# Reading a minibinder's interface with a TfoX domain

The target is a TfoX N-terminal domain-containing protein from the Terrabacteria group. Its site consists mostly of strands and loops, where methionines and aromatic side chains lie among positively charged residues.

Target sequence: MTPEQGALVDRLRALLADEPAVREVAMFGGRSFMVSEKIAVSALKSGSLLVRIDADRHDELVGRPGARQAEMGAGRTMGPGWIDVAATAIGDDAGLSAWVDAALEHNRAVTGTRG

Starting minibinder, 64 residues: SRMQKRTVIRNGIPYVIFIDDEEAFVVRVGKPIAGFLPAKEYPIVKMTDEELADLAIKEYGLDQ

In silico complex, binder last:
Amino acid sequence: MTPEQGALVDRLRALLADEPAVREVAMFGGRSFMVSEKIAVSALKSGSLLVRIDADRHDELVGRPGARQAEMGAGRTMGPGWIDVAATAIGDDAGLSAWVDAALEHNRAVTGTRG
Amino acid sequence: SRMQKRTVIRNGIPYVIFIDDEEAFVVRVGKPIAGFLPAKEYPIVKMTDEELADLAIKEYGLDQ
């Protein structure tokens, strides 16, 4: 694990500490965080954040600083609802927290209401 | 929906499939490599575990 990736993993663990059903899976050459058995965010080897968000908000969110369409191998797009956020855009906790909150919003909407 | 977790062995290699109505991931057991199959591009709900694994293996080189 690169130092950048390891630092991001630690920050994500702290942000997700109060989520009741979180587990980590080695995926994408990185560490994916599943919330209620649905991937929410991943810490990538580069130090960037892979975020699963509401596809209807993709065009809005992908236009934010440091955001780009997530790709997977050989320039293959992951499609609407998957955003890669550059490490420079999540250097402070407010920026990281905002993206994690967006991921959790989608996650809760698609996995159901748990109270 | 919550993703369902399935397992499959192809040519002696075990894979874990995470799938719901939006997407599927095919993860090779023991390696940090995966394939991504979005429902908008592939008819994943209609595909068997073996078909999902074989497609992801081909598209992402998971057995290399």
């Amino acid at each position: 694990m690169t130092p950048e990736q390891g630092a991001l993993v630690d920050r994500l663990r702290a942000l997700l500490a109060d989520e009741p059903a979180v587990r980590e899976v080695a995926m994408f050459g990185g560490r994916s965080f599943m919330v209620s058995e649905k991937i929410a965010v991943s810490a990538l080897k580069s130090g960037s954040l892979l975020v699963r968000i509401d596809a209807d908000r993709h065009d809005e969110l992908v236009g934010r600083p440091g955001a780009r369409q997530a790709e997977m191998g050989a320039g293959r797009t992951m499609g609407p609802g998957w955003i890669d956020v550059a490490a420079t855009a999540i250097g402070d906790d407010a920026g990281l927290s905002a993206w994690v909150d967006a991921a959790l919003e989608h996650n809760r909407a698609v996995t159901g209401t748990r109270g | 929906s919550r993703m369902q977790k399935r397992t499959v062995i192809r040519n002696g290699i075990p894979y874990v499939i995470f799938i719901d109505d939006e997407e599927a991931f095919v993860v090779r057991v023991g390696k940090p490599i995966a394939g991504f199959l979005p429902a908008k591009e592939y008819p994943i709900v209609k595909m068997t575990d073996e078909e999902l694994a074989d497609l992801a293996i081909k598209e992402y080189g998971l057995d290399q």

Every structure and outcome here is computed, with no experiment to confirm it. Each mutant is made from the best design so far, the incumbent, and compared with it. Residues belong to the binder unless identified as the target's.

## The central strands and nearby loops

Is predicted binding preserved, improved, or reduced following p.Phe18Leu and p.Ala34Ser? Roughly preserved, so the starting design stays. In strand 2, Phe18 rests against target Met27 and Met34, which the smaller leucine only grazes. In strand 4, Ser34 adds a hydrogen bond to the backbone of target Phe28. A loss and a gain may cancel, or both may matter little.

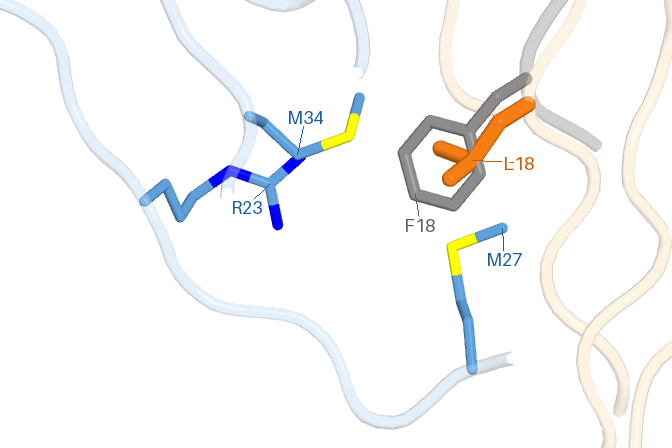
The p.Phe18Leu mutation, old side chain gray and new orange, with target Arg23, Met27 and Met34 in blue. Throughout, dashed lines are the polar contacts of just the one model drawn; the discussion ignores those that don't recur across predictions.

Any binding penalty from p.Phe25Pro with p.Phe36Val? Yes, a large predicted one. Phe25, in strand 3, nestles against target Met27, Phe28, Ile39 and Trp82, while Phe36, in strand 4, meets target Met72, Met78 and Trp82. The mutant cannot be placed reliably, plausibly because both rings are gone and proline disrupts strand hydrogen bonding.

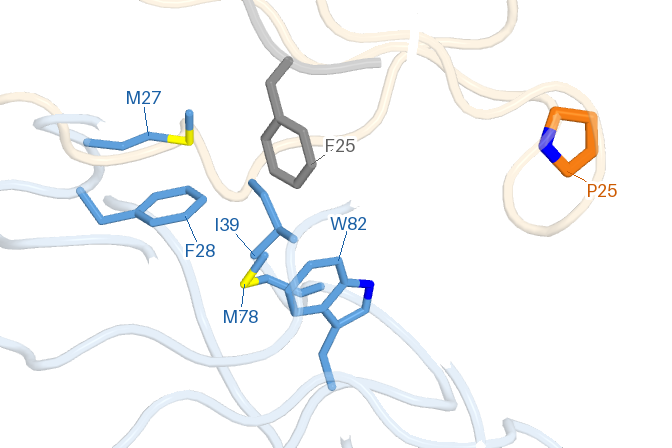
The p.Phe25Pro mutation, overlaid on the incumbent's pose near target Met27, Phe28, Ile39 and Trp82.

What is the net effect of p.Ser1Gln and p.Glu22Phe? Essentially none on predicted binding, and neither is kept. Ser1's backbone hydrogen bond with target Val110 disappears, as do the salt bridges from loop residue Glu22 to target Lys38 and Arg52. The binder shifts, and its rearranged contacts may compensate.

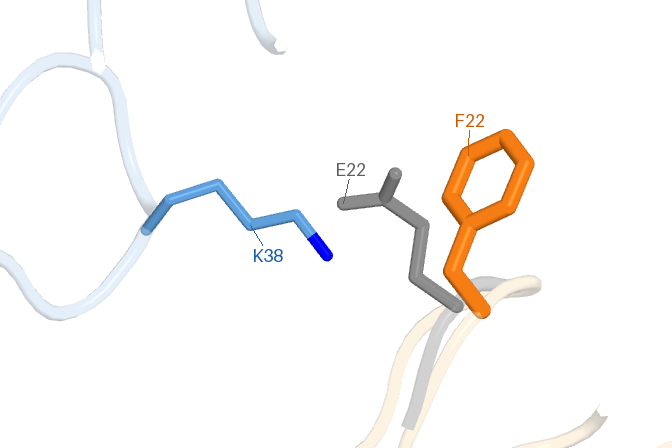
The p.Glu22Phe mutation beside target Lys38, with the old binder overlaid on the new pose.

Do p.Asp20Glu and p.Lys40Phe improve complementarity? No, predicted binding worsens sharply. Asp20, in strand 2, forms a salt bridge with target Lys38, whereas loop residue Lys40 has no consistent partner. A longer acid might fit poorly, or the ring might disturb the loop, but the mutant has no trustworthy pose to tell us.

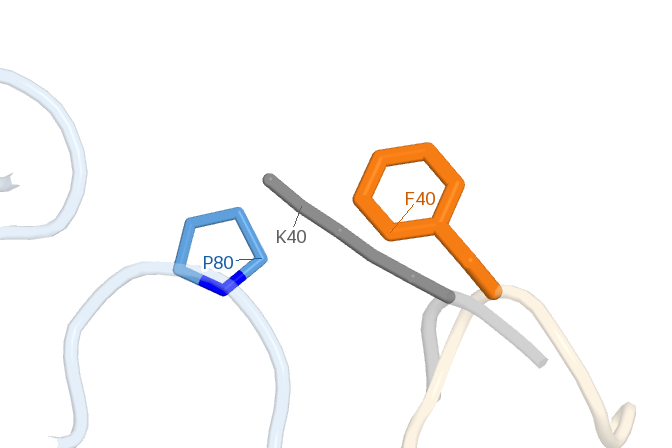
The p.Lys40Phe mutation, overlaid on the incumbent's pose near target Pro80.

## Strand 4 and its surroundings

Does binding hold, rise, or fall with p.Pro32Asp and p.Ala34Thr? It is predicted to rise greatly, and this mutant becomes the incumbent. Loop residue Asp32 keeps proline's backbone hydrogen bond with target Gly29 and adds one with target Phe28. Thr34 also hydrogen-bonds to that phenylalanine's backbone and leans against the residue. Aspartate has the backbone NH that proline lacks, and threonine offers both hydroxyl and methyl groups, so either could help.

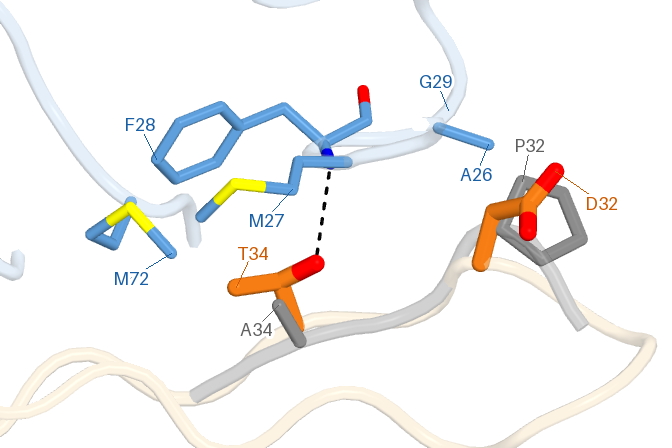
The p.Pro32Asp and p.Ala34Thr mutations along target Ala26, Met27, Phe28 and Gly29.

Is there a price for p.Phe36Leu with p.Glu59Gln? Yes, modelled binding weakens. Leu36 still reaches target Met72 and Met78 but loses target Trp82. In the helix, Gln59 retains a backbone hydrogen bond to target Arg76 but cannot form the salt bridge. Either loss could be responsible.

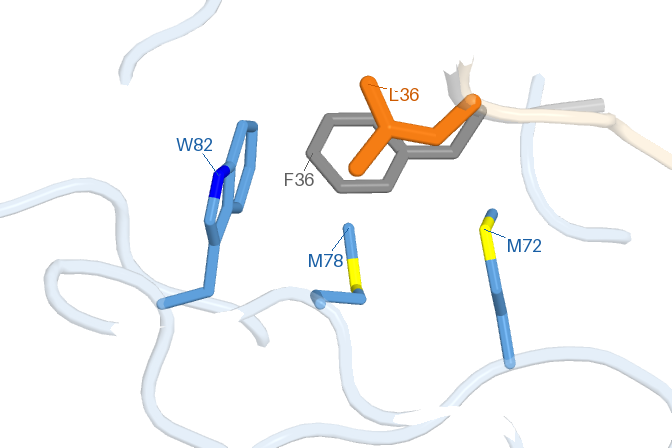
The p.Phe36Leu mutation with target Met72, Met78 and Trp82.

What does p.Tyr42Asp do on balance? It brings a net loss in predicted binding. This loop tyrosine only brushes target Arg76, and aspartate finds no stable contact despite its complementary charge. So faint a contact does not readily explain the result.

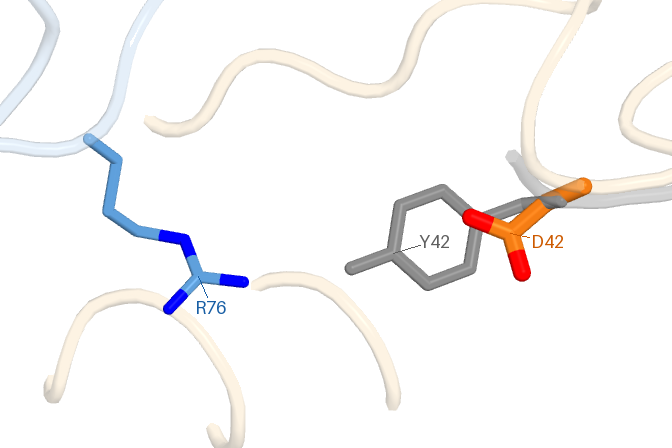
The p.Tyr42Asp mutation near target Arg76.

Do p.Phe25Tyr and p.Glu41His make a better fit? Yes, predicted binding improves, and both are carried forward. Tyr25 keeps a ring against target Met27 and Ile39 and adds a hydrogen bond to the latter's backbone. Where Glu41 had no regular partner, His41 lies against target Met72 and Arg76 and bonds to the backbone of target Thr77. The pose also shifts, pairing Asp32 with target Arg31 and Thr34 with target Ala26, so neither mutation can claim the credit alone.

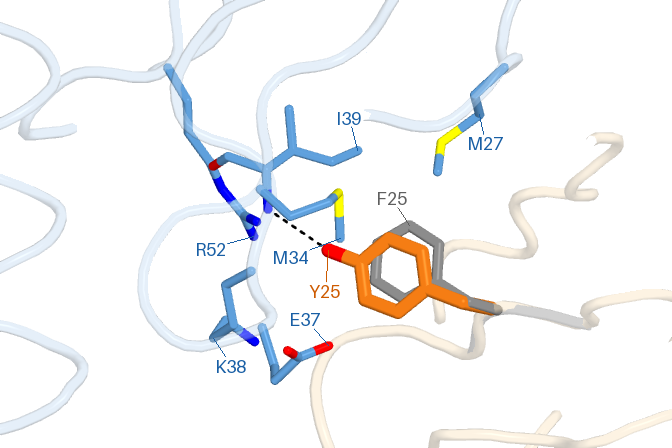
The p.Phe25Tyr mutation among target Met27, Met34, Lys38 and Ile39, with the old binder overlaid on the new pose.

Is binding maintained, strengthened, or weakened by p.Arg2Ser and p.His41Tyr? Weakened, in the prediction. Position 2 makes no lasting contact either way, and Tyr41 preserves histidine's contacts. Elsewhere, however, Lys40 leaves target Met78 and Gly79, and Glu59 loses its salt bridge, suggesting that the larger ring may unsettle its surroundings.

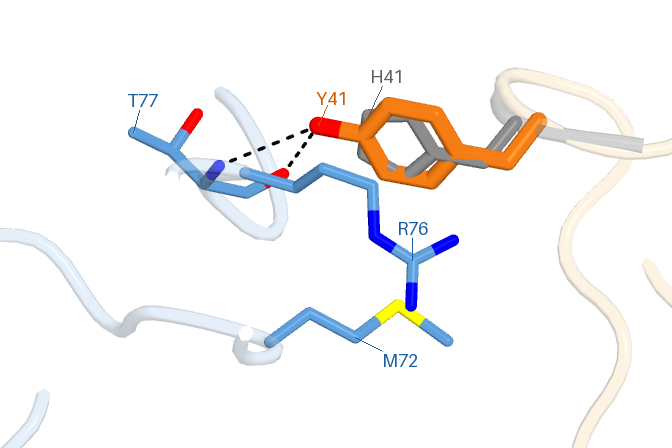
The p.His41Tyr mutation with target Met72, Arg76 and Thr77.

Any penalty from p.Glu22Tyr with p.Thr34Asn? Yes, a heavy one is predicted. Tyr22 gives up the salt bridges to target Lys38 and Arg52, while Asn34 keeps the backbone pairing with target Ala26. Since losing those bridges was tolerated earlier, suspicion falls on replacing threonine, whose branched shape suits a strand, but this pair cannot settle the matter.

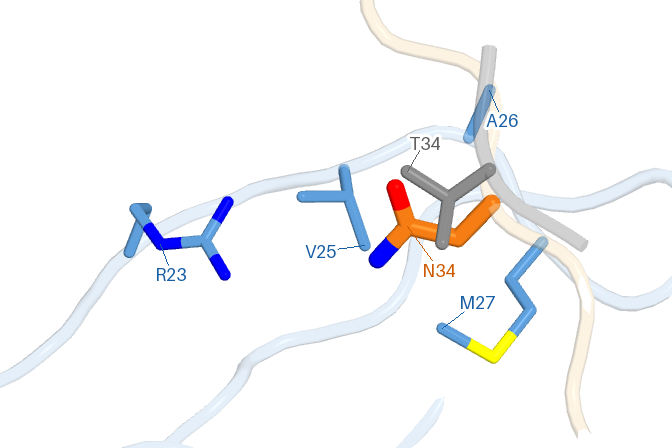
The p.Thr34Asn mutation beside target Arg23, Val25, Ala26 and Met27.

## Strand 3 and the helix

What is the net effect of giving the incumbent p.Tyr25Ile and p.Tyr60Met? A loss in computed binding. Of tyrosine's partners, Ile25 retains only target Met27, and it has no hydroxyl to offer. In the helix, Met60 loses just a glancing contact with target Met72, making position 25 the likelier cause.

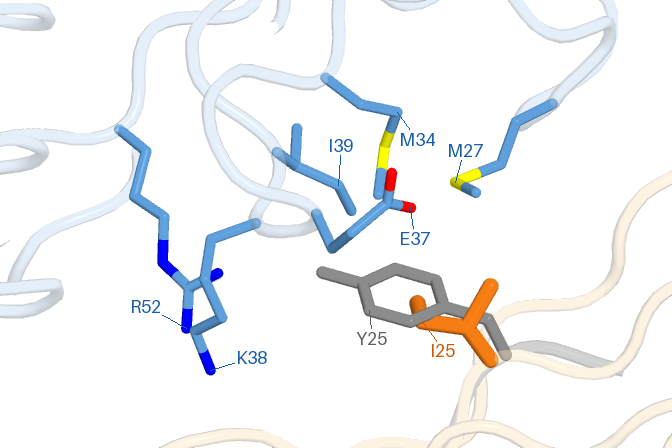
The p.Tyr25Ile mutation among target Met27, Met34, Lys38 and Ile39.

Does p.Val27Tyr improve complementarity? Yes, predicted binding improves, giving a new incumbent. Val27 has no steady partner in the current pose, whereas tyrosine reaches from strand 3 to lie against target Arg23 and Val25 and hydrogen-bond to the arginine. This mutation acts alone, and its added reach and polar tip probably explain the gain.

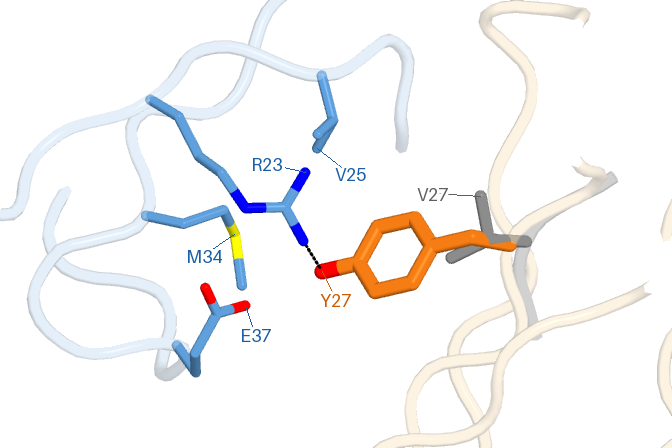
The p.Val27Tyr mutation with target Arg23, Val25, Met34 and Glu37.

## Across the sheet and out to the rim

Is binding preserved, improved, or reduced after p.Ile33Val and p.Pro38Glu, both in strand 4? Greatly reduced, the model predicts. Val33 trades a faint contact with target Ala26 for one with target Gly73, while Glu38 loses proline's contact with target Met72. The binder shifts, drawing Phe36 and Lys40 off target Met78. Charge may suit this greasy patch poorly, though the two mutations are not separated.

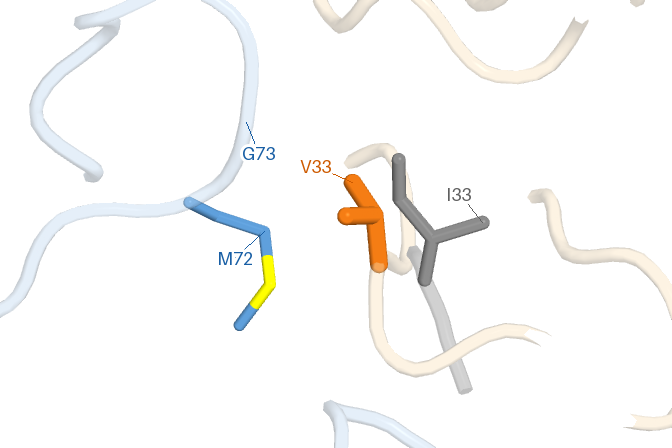
The p.Ile33Val mutation near target Met72 and Gly73, with the old binder overlaid on the new pose.

Do p.Glu23Val and p.Tyr27Gln carry a cost? Yes, a steep one in predicted binding. In strand 3, valine cannot replace Glu23's salt bridges to target Lys38 and Arg52. Gln27 bonds to the backbone of target Ala26 but abandons target Arg23 and Val25. Asp20 and Asp21 form new salt bridges, apparently without making up the difference.

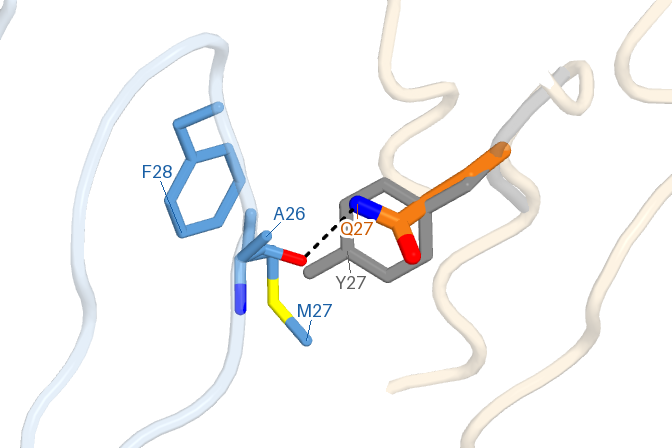
The p.Tyr27Gln mutation near target Ala26, Met27 and Phe28, with the old binder overlaid on the new pose.

Where do p.Asp32Val and p.Thr34Trp leave binding overall? At a large predicted loss. Val32 forfeits the salt bridge to target Arg31 and the hydrogen bond to target Ala26. Trp34 spreads over target Val25, Ala26 and Met27 but loses the backbone-to-backbone pairing. Extra bulk seems a poor substitute for these polar links.

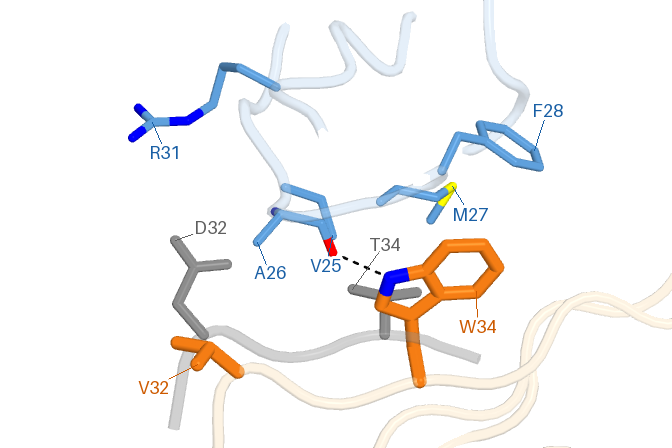
The p.Thr34Trp and p.Asp32Val mutations with target Val25, Ala26, Met27 and Arg31.

Do p.Ser1Asp and p.Glu22Asp improve the fit? No, predicted binding is about unchanged, and the incumbent stays. Asp1 meets target Arg114, while the shorter acid at position 22 loses its bridges to target Lys38 and Arg52. Those bridges again look dispensable, perhaps because Glu23 engages the same pair.

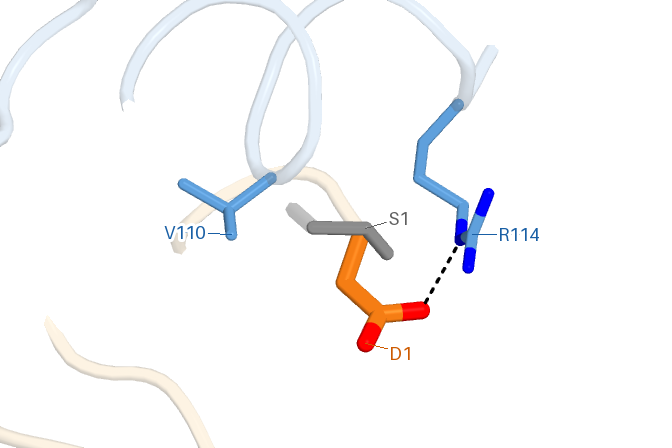
The p.Ser1Asp mutation near target Val110 and Arg114.

Does binding hold, rise, or fall when p.Asp32Pro restores the starting residue? It is predicted to fall. Proline only skims target Ala26, losing both the hydrogen bond there and the salt bridge to target Arg31. This reversal isolates a contribution from Asp32, probably through those polar contacts.

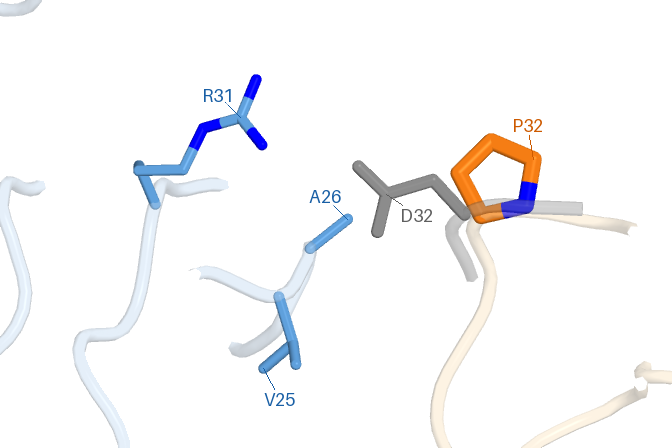
The p.Asp32Pro mutation beside target Val25, Ala26 and Arg31.

## The interface as a whole

The best design carries p.Phe25Tyr, p.Val27Tyr, p.Pro32Asp, p.Ala34Thr and p.Glu41His. Its interface is modelled with confidence, and its predicted binding is far better than the starting design's.

Its sequence: SRMQKRTVIRNGIPYVIFIDDEEAYVYRVGKDITGFLPAKHYPIVKMTDEELADLAIKEYGLDQ

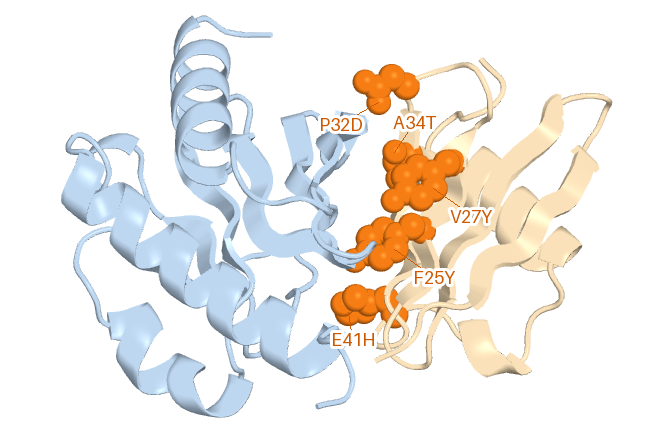
The final complex, target pale blue and binder pale orange, with side chains that differ from the start as orange spheres.

What, then, does this target want? The predictions favor aromatic rings at binder positions 25 and 36 against its methionine-rich surface, with Tyr25 also bonding to the target backbone. They favor acids at 20 and 23 facing target Lys38 and Arg52, threonine at 34 along the target strand, and histidine at 41 beside target Arg76, although these preferences rest on paired mutations. Single mutations give firmer support to Tyr27 against target Arg23, Asp32 opposite target Arg31, and Tyr42, which hydrogen-bonds to target Arg76 in the final model.

Positions 1 and 22 appear more forgiving. Elsewhere, the predictions favor avoiding smaller replacements for the rings at 25 and 36, nonpolar residues at 23 or 32, larger side chains at 34 or 41, and an acid in place of Pro38 or Tyr42.